Editing a minibinder against a CMP/dCMP-type deaminase domain

The target is a CMP/dCMP-type deaminase domain-containing protein from Betaproteobacteria.

Target sequence: MESHMSTHETFMDRAMALATQAMNEGNRPAGCVIVKDGKIVGEGRNLVITETDPTAHGEVVAIRRTALDLGTVDLSSCTLYTSMEPCPMCCWAMIDSKIRRLVLGCRHAALNRKDIGTYSVETLVAMTGRPLEIVTGVRAAECEALRRSWPGWRAFQGEA

Starting binder sequence: QTLRELILKVSDEDMERLVRLVAKLEGISYGAAQDIVAYAAAGTPRYYKKLFDFKEKHKNDPELRAILRRAQ

Here is the predicted structure of the unmutated complex.
């Protein structure tokens, strides 16, 4: 029997592939997978432009698909992997869905995102007083490079 | 040289100036201007058209001309 205990890197690689797909489709390069018991149970990519939906971030798409497929609004047994740090909307979607573990690739701060104020996932989670395990350093350089390969990325560096 | 190629050569500092100038001259929000510039740079047709039309409409604006001249 072959062991298929995938590493964080394996799941982030899939999130990055979804991000690349989103970029090739004309959306921002953001990809997300949701994992339960070592298996991918849901995927999402940014669909904002192609679906004409300003809320269709990769994390929201993945959460919606996973909840529907599993038949539950409680995703507390799941880990969310994302190539790009969740924005405030996506972070709260994780909180509402009960997700307790986040693995992120690229940070907003690494892209010098001045237009998002002092926000980080940690600052929003701290407001709730609820625990969220946050894992960083997973494909961080690769996810940052992917984000910087999107020609529009610099338009979001402006002064707060 | 295409508009997209020109946008890609805009410096980081001038990118911020361009976004603010789009917001100012079109009377739209900063975030809407960010989207226009970002997706135009990425080649998204609707946003590319918006930025192209902006450039033609305001071709005599001295700040816009300076930004584009520096990017050449």

Nothing here is measured in a lab: every structure and every outcome is a computed prediction.

Round 1. Our calculations indicate that M15Y/Q34S disfavors complex formation. Tyr15, in the binder's second helix, lies against target Arg154 as methionine does. Ser34, in the third helix, keeps a hydrogen bond to the backbone of target Ala155 but gives up glutamine's bond to Asp115 and its packing on Phe156. Serine may be too short, though the two edits cannot be separated. The starting design remains the parent, the best so far on which each round builds.

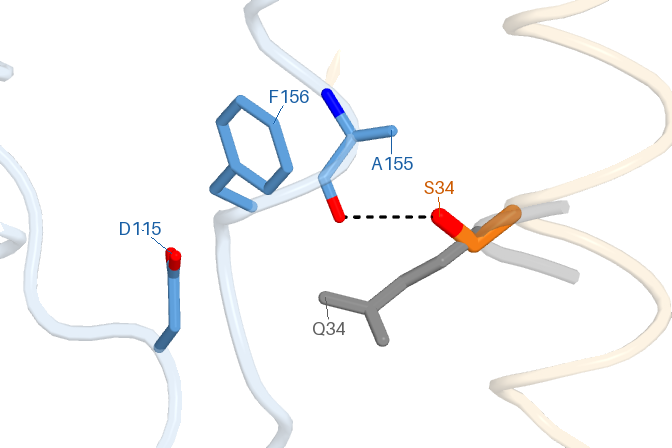
Q34S near target Asp115, Ala155 and Phe156, with the old side chain in gray, the new one in orange and target residues in blue. Only one of the repeated predictions is pictured each time, with dashes for its possible hydrogen bonds; the description keeps to bonds found in a majority of the models.

Round 2. The L8F/Q34F variant is predicted to bind far less tightly than the parent. In the parent, first-helix Leu8 rests on target Pro151, and Gln34 makes two hydrogen bonds that a phenylalanine side chain cannot. The variant has no reliable placement on the target, so lost bonds and crowding are only possible explanations.

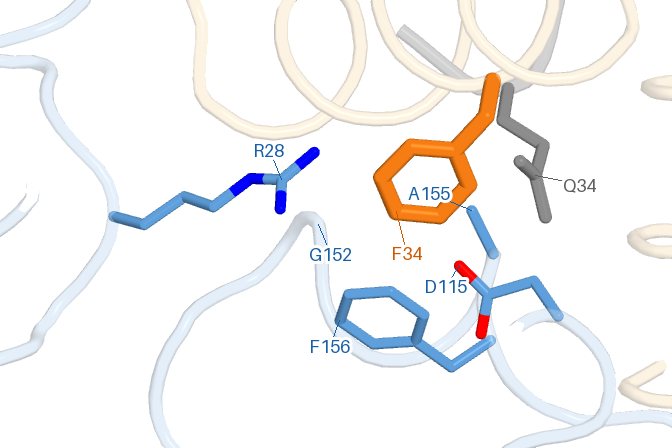
Q34F with target Arg28, Asp115, Ala155 and Phe156.

Round 3. With E16M introduced, predicted affinity rises. Glu16, in the binder's second helix, packs only against target Gly158, whereas methionine covers Gln157 too. Binder Ala38 also picks up target Trp150. An uncharged side chain plausibly suits this stretch, which leads into the target's acidic Glu159. The variant becomes the parent.

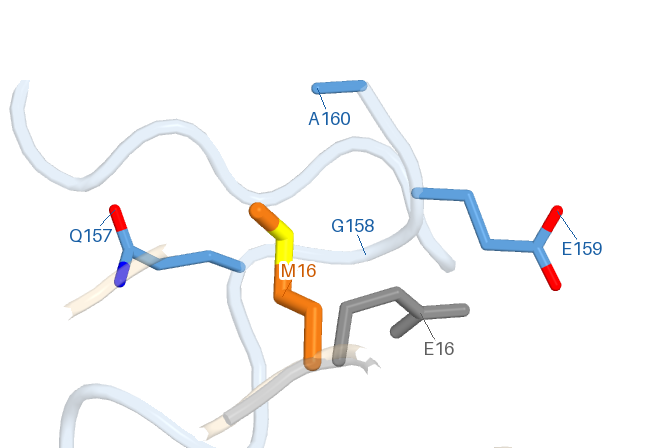
E16M beside target Gln157, Gly158 and Glu159.

Round 4. Relative to the parent, V10L/Y39A seems to strongly disfavor the modelled complex. Binder loop residue 10 bonds to target Arg154 through backbone with either side chain. In the third helix, however, alanine forfeits Tyr39's hydrogen bond to target Arg28 and its packing on Arg28, Ile49 and Trp150. Binder Ala42 loses Trp150 as well. Removing the ring is the likelier cause.

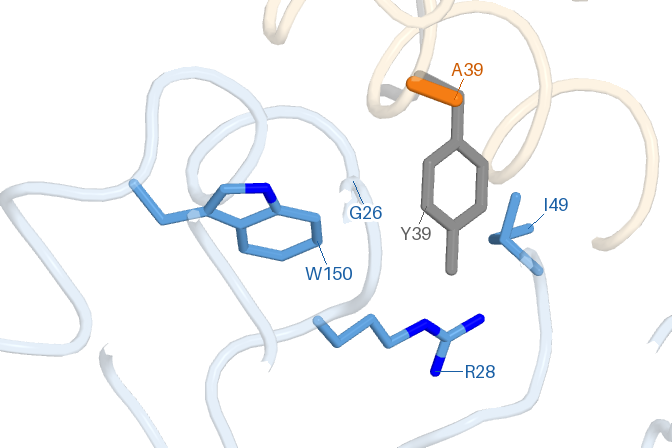
Y39A facing target Arg28, Ile49 and Trp150.

Round 5. What Y39M does to predicted binding is reduce it. Methionine preserves the nonpolar contacts with target Ile49 and Trp150 but neither bonds to Arg28 nor packs against it. This single edit suggests that hydrophobic bulk is only part of tyrosine's job, and that its engagement of the arginine also counts.

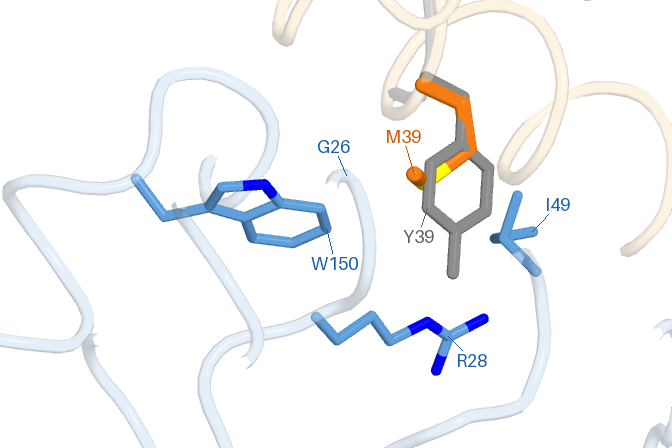
Y39M facing target Arg28, Ile49 and Trp150.

Round 6. Our calculations indicate that M16V/A42G favors complex formation. Valine keeps methionine's contacts with target Gln157 and Gly158. Gly42, in the third helix, only grazes the Trp150 that alanine packs against. Elsewhere, binder Ser11 gains a backbone hydrogen bond to target Arg154, Tyr39 reaches target Asn27, and Thr44 bonds to the backbone of target Gly26. Smaller side chains may let the binder settle closer, though neither edit can claim the gain alone. Both carry forward.

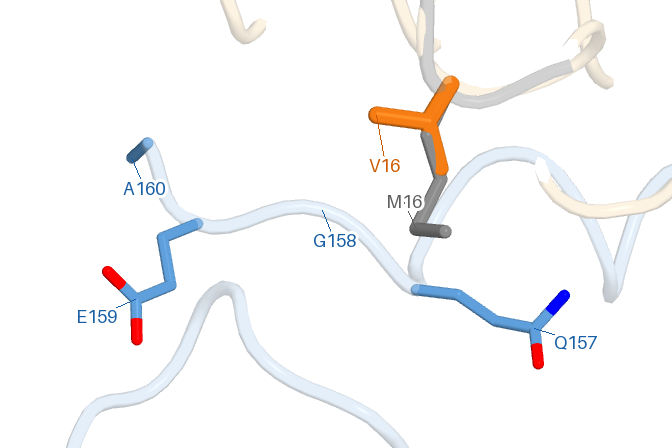
M16V beside target Gln157, Gly158 and Glu159.

Round 7. The D12G/A38T variant is expected to bind much less tightly than the parent. Glycine removes the salt bridge from second-helix Asp12 to target Arg154. Thr38, in the third helix, keeps target Gly152 and Phe156 but loses Trp150, and the bridge from binder Asp35 to target Arg28 also disappears. Losing both charge pairs could explain the size of the drop.

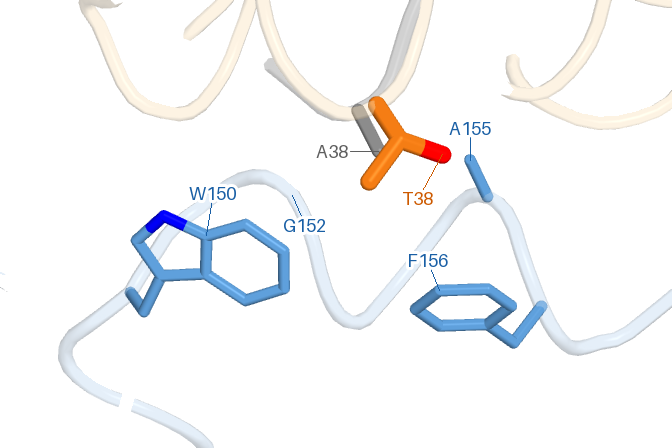
A38T among target Trp150, Gly152, Ala155 and Phe156.

Round 8. With Y30H/Y39A/A41F introduced, predicted affinity falls sharply. In the parent's third helix, Tyr30 lies on target Glu159 and Ala160, Tyr39 engages Asn27, Arg28, Ile49 and Trp150, and Ala41 sits against Pro151. No dependable arrangement emerges for the variant. Y39A is shared with round 4, making it a suspect, but the other edits may contribute.

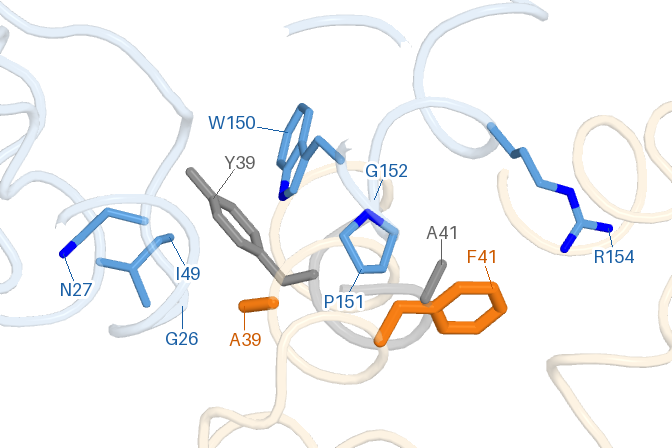
Y39A and A41F with target Ile49, Trp150, Pro151 and Arg154.

Round 9. Relative to the parent, D12G/R20I seems to disfavor the computed complex. Gly12 again gives up the salt bridge to target Arg154. Second-helix Arg20 only brushes target Gly158 and Glu159, and isoleucine makes no lasting contact. The missing bridge is the clearer explanation. The penalty is milder than in round 7, hinting that A38T adds a cost there.

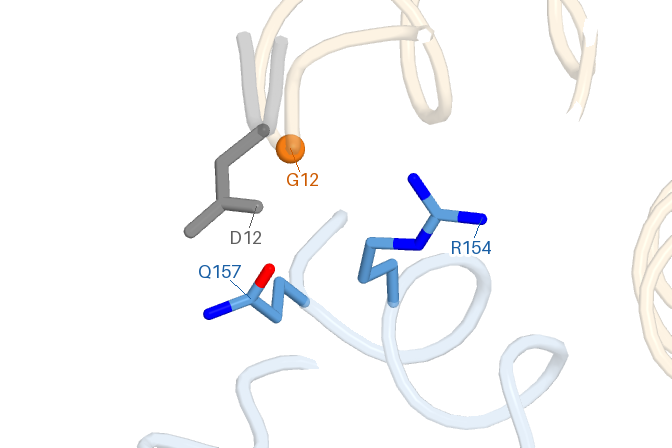
D12G near target Arg154 and Gln157.

Round 10. What D35Y/A38V does to predicted binding is greatly reduce it. Tyr35, in the third helix, replaces aspartate's salt bridge to target Arg28 with glancing contacts, and binder Tyr39 stops packing on that arginine. Val38 keeps alanine's contacts and adds target Ala155. A longer set of contacts at one position evidently need not compensate for a lost charge pair.

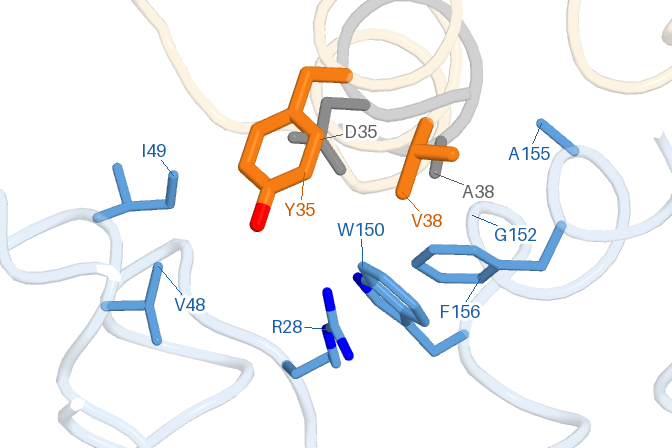
A38V and D35Y with target Arg28, Ile49, Trp150 and Phe156.

Round 11. Our calculations indicate that L8A/A41E/G42I strongly disfavors complex formation. Ala8 loses leucine's packing on target Pro151. Glu41 keeps its contact with that proline and adds a salt bridge to target Arg154, while Ile42 packs on Trp150 and Pro151. Yet binder Ser11, Val16 and Ala38 each lose a contact. Larger residues at 41 and 42 may displace the third helix, but the contacts do not identify the cause.

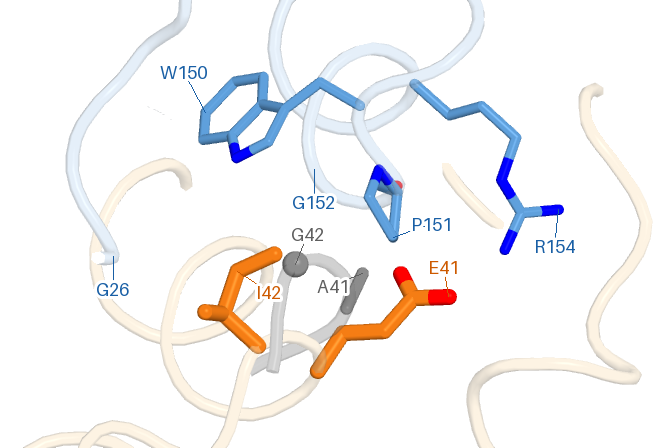
G42I and A41E with target Trp150, Pro151 and Arg154.

Round 12. The G31Y variant is predicted to bind more tightly than the parent. Gly31, in the third helix, has no steady partner. Tyrosine packs against target Asp115 and Glu159 and hydrogen bonds to the backbone of Ala160. Binder Tyr30 and Gln34 gain contacts too, although Val19 and Val37 lose target Ala155. The ring appears to reach unused surface, and replacing glycine may also steady the helix. This variant is the new parent.

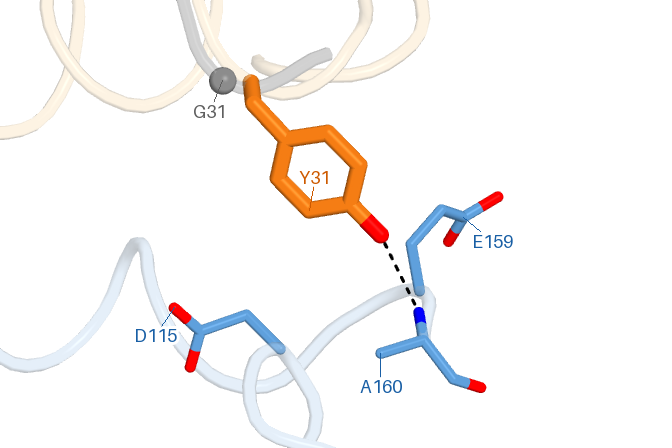
G31Y with target Asp115, Glu159 and Ala160.

Round 13. With Q34E introduced, computed affinity falls steeply. Glutamate is nearly the same shape as glutamine and still packs on target Phe156. However, it cannot donate the hydrogen bond to the backbone of Ala155, and it places a negative charge beside target Asp115. Repulsion and the missing donor probably both matter. Serine and phenylalanine appear here only in losing variants as well, consistent with a need for a long, neutral donor.

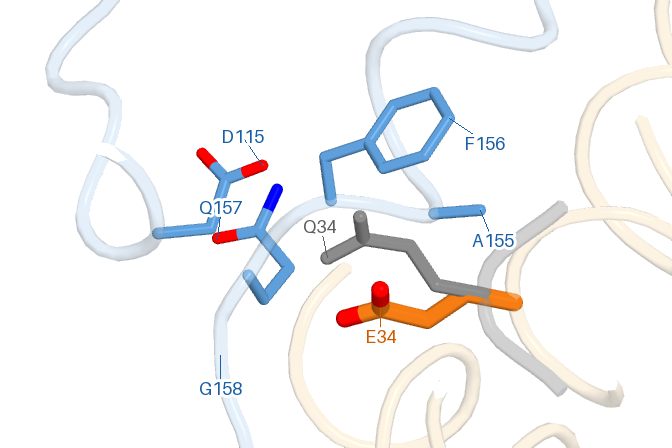
Q34E near target Asp115, Ala155 and Phe156.

Round 14. Relative to the parent, Y30R/A38Y seems to heavily disfavor the predicted complex. Binder Tyr30 ordinarily covers target Gly158 and Glu159, while Ala38 fits against Trp150, Gly152 and Phe156. The variant's position on the target is too uncertain to read contacts from. Tyrosine may well be too large for alanine's space, though Arg30 could share the blame.

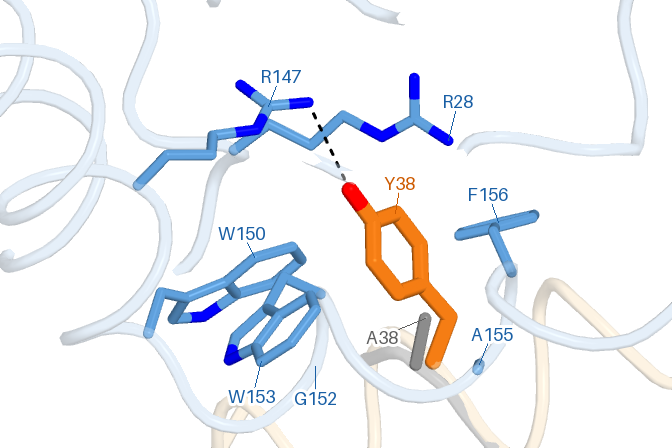
A38Y with target Trp150, Gly152, Ala155 and Phe156.

Round 15. What I7V/V10M/A38S does to predicted binding is improve it. Val7, in the first helix, loses its backbone hydrogen bond to target Arg154, but neighboring Leu8 gains one and Met10 retains its own. Ser38 keeps all of alanine's partners, target Trp150, Gly152 and Phe156, so a small polar side chain seems to fit. These modest changes do not explain the gain or assign it to one edit. All three enter the parent.

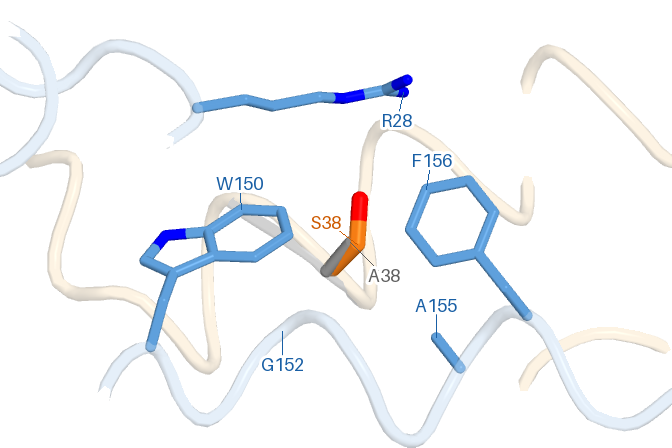
A38S among target Trp150, Gly152, Ala155 and Phe156.

Round 16. Our calculations indicate that D12Q strongly disfavors complex formation. The parent's Asp12 forms a salt bridge with target Arg154 and a hydrogen bond with Gln157. Glutamine touches both residues but makes neither bond. Together with the two glycine variants, this isolated edit suggests that the position needs its carboxylate, and that simply filling the space is insufficient.

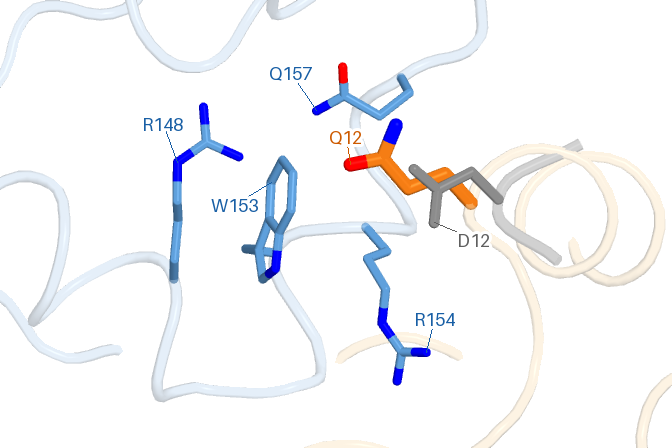
D12Q near target Arg154 and Gln157.

Round 17. The D35Q variant is expected to bind far less tightly than the parent. Glutamine abandons the salt bridge to target Arg28 and only skims Ile49. Binder Tyr39 also loses its hydrogen bond to Arg28, and binder Arg20 and Tyr30 lose theirs to the backbone of target Glu159. Asp35 may hold the arginine in place for Tyr39, which would also fit the tyrosine replacement in round 10.

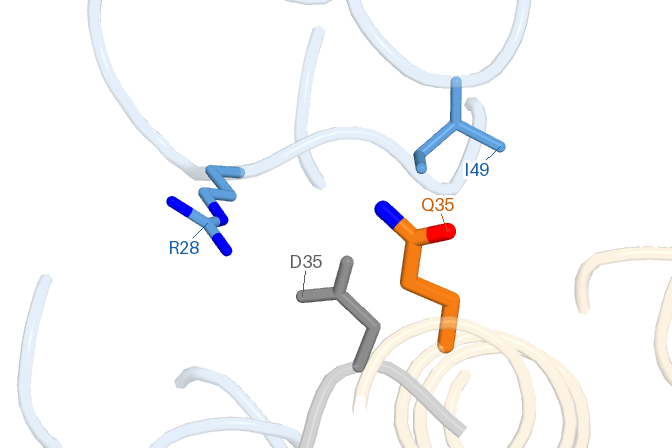
D35Q near target Arg28 and Ile49.

Round 18. With M15R/S38E/Y39K introduced, predicted affinity drops a long way, and no trustworthy complex is obtained. Judging from the parent, Arg15 would put positive charge beside target Arg154, and Lys39 would do the same beside target Arg28. Glu38 would push a larger, charged group against Trp150 and Phe156. Any of these could be responsible.

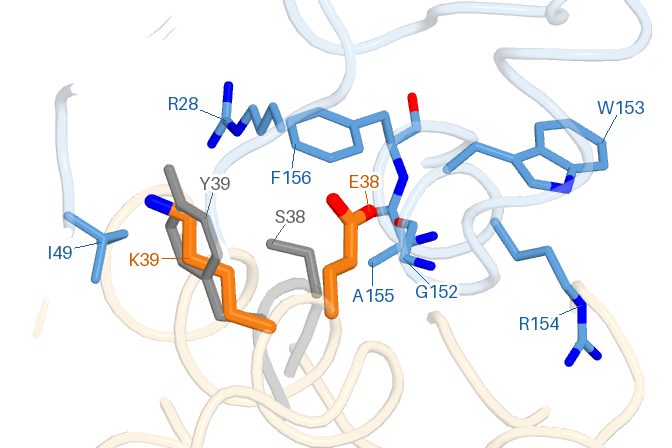
Y39K and S38E, laid onto the parent's pose, with target Arg28, Ile49, Gly152 and Phe156.

Round 19. Relative to the parent, R46I seems to leave the modelled complex essentially unaffected. Arg46, in the binder's fourth helix, makes only marginal contact with target Ile49 and Thr52, and isoleucine makes none consistently. There is apparently little to lose at this edge, and the parent stays as it is.

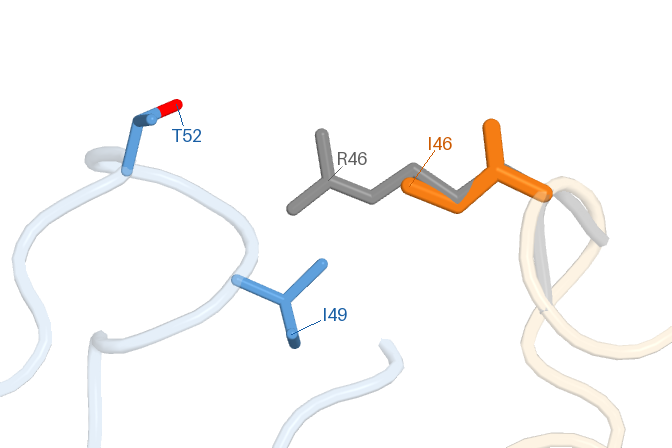
R46I near target Ile49 and Thr52.

The best design overall comes from round 15 and carries I7V/V10M/E16V/G31Y/A38S/A42G relative to the start. It is predicted to bind far better than the starting design, with a confidently modelled interface.

Final binder sequence: QTLRELVLKMSDEDMVRLVRLVAKLEGISYYAAQDIVSYAAGGTPRYYKKLFDFKEKHKNDPELRAILRRAQ

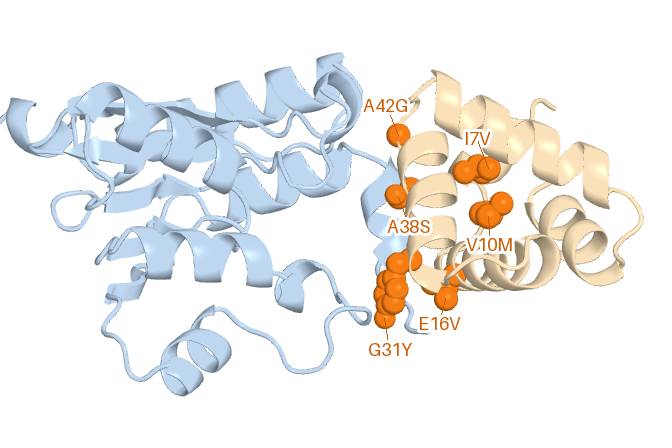
The final complex, with the target in pale blue, the binder in pale orange and side chains that differ from the start as orange spheres.

Against this target, the predictions favor an acidic partner for each of two arginines: binder Asp12 for Arg154 and binder Asp35 for Arg28. Glutamine substitutes for neither. Binder residues 8, 10 and 11 further hold Arg154 through backbone hydrogen bonds. Position 39 does best with tyrosine, which bonds to target Arg28 while covering Ile49 and Trp150. Position 34 does best with glutamine, a neutral donor for the backbone of target Ala155.

Along the target's tail, the predictions favor uncharged methionine or valine at binder position 16 and tyrosines at 30 and 31, although Tyr31's contacts are not among those that stand out in the final model. Facing the target's Trp150 to Phe156 stretch, the better designs keep small residues at binder positions 38, 41 and 42, a preference inferred only from combined edits. The changes to avoid are neutralizing either aspartate, removing the Tyr39 ring, placing an acid beside target Asp115 and, more tentatively, adding bulk where the third helix lies closest to the target.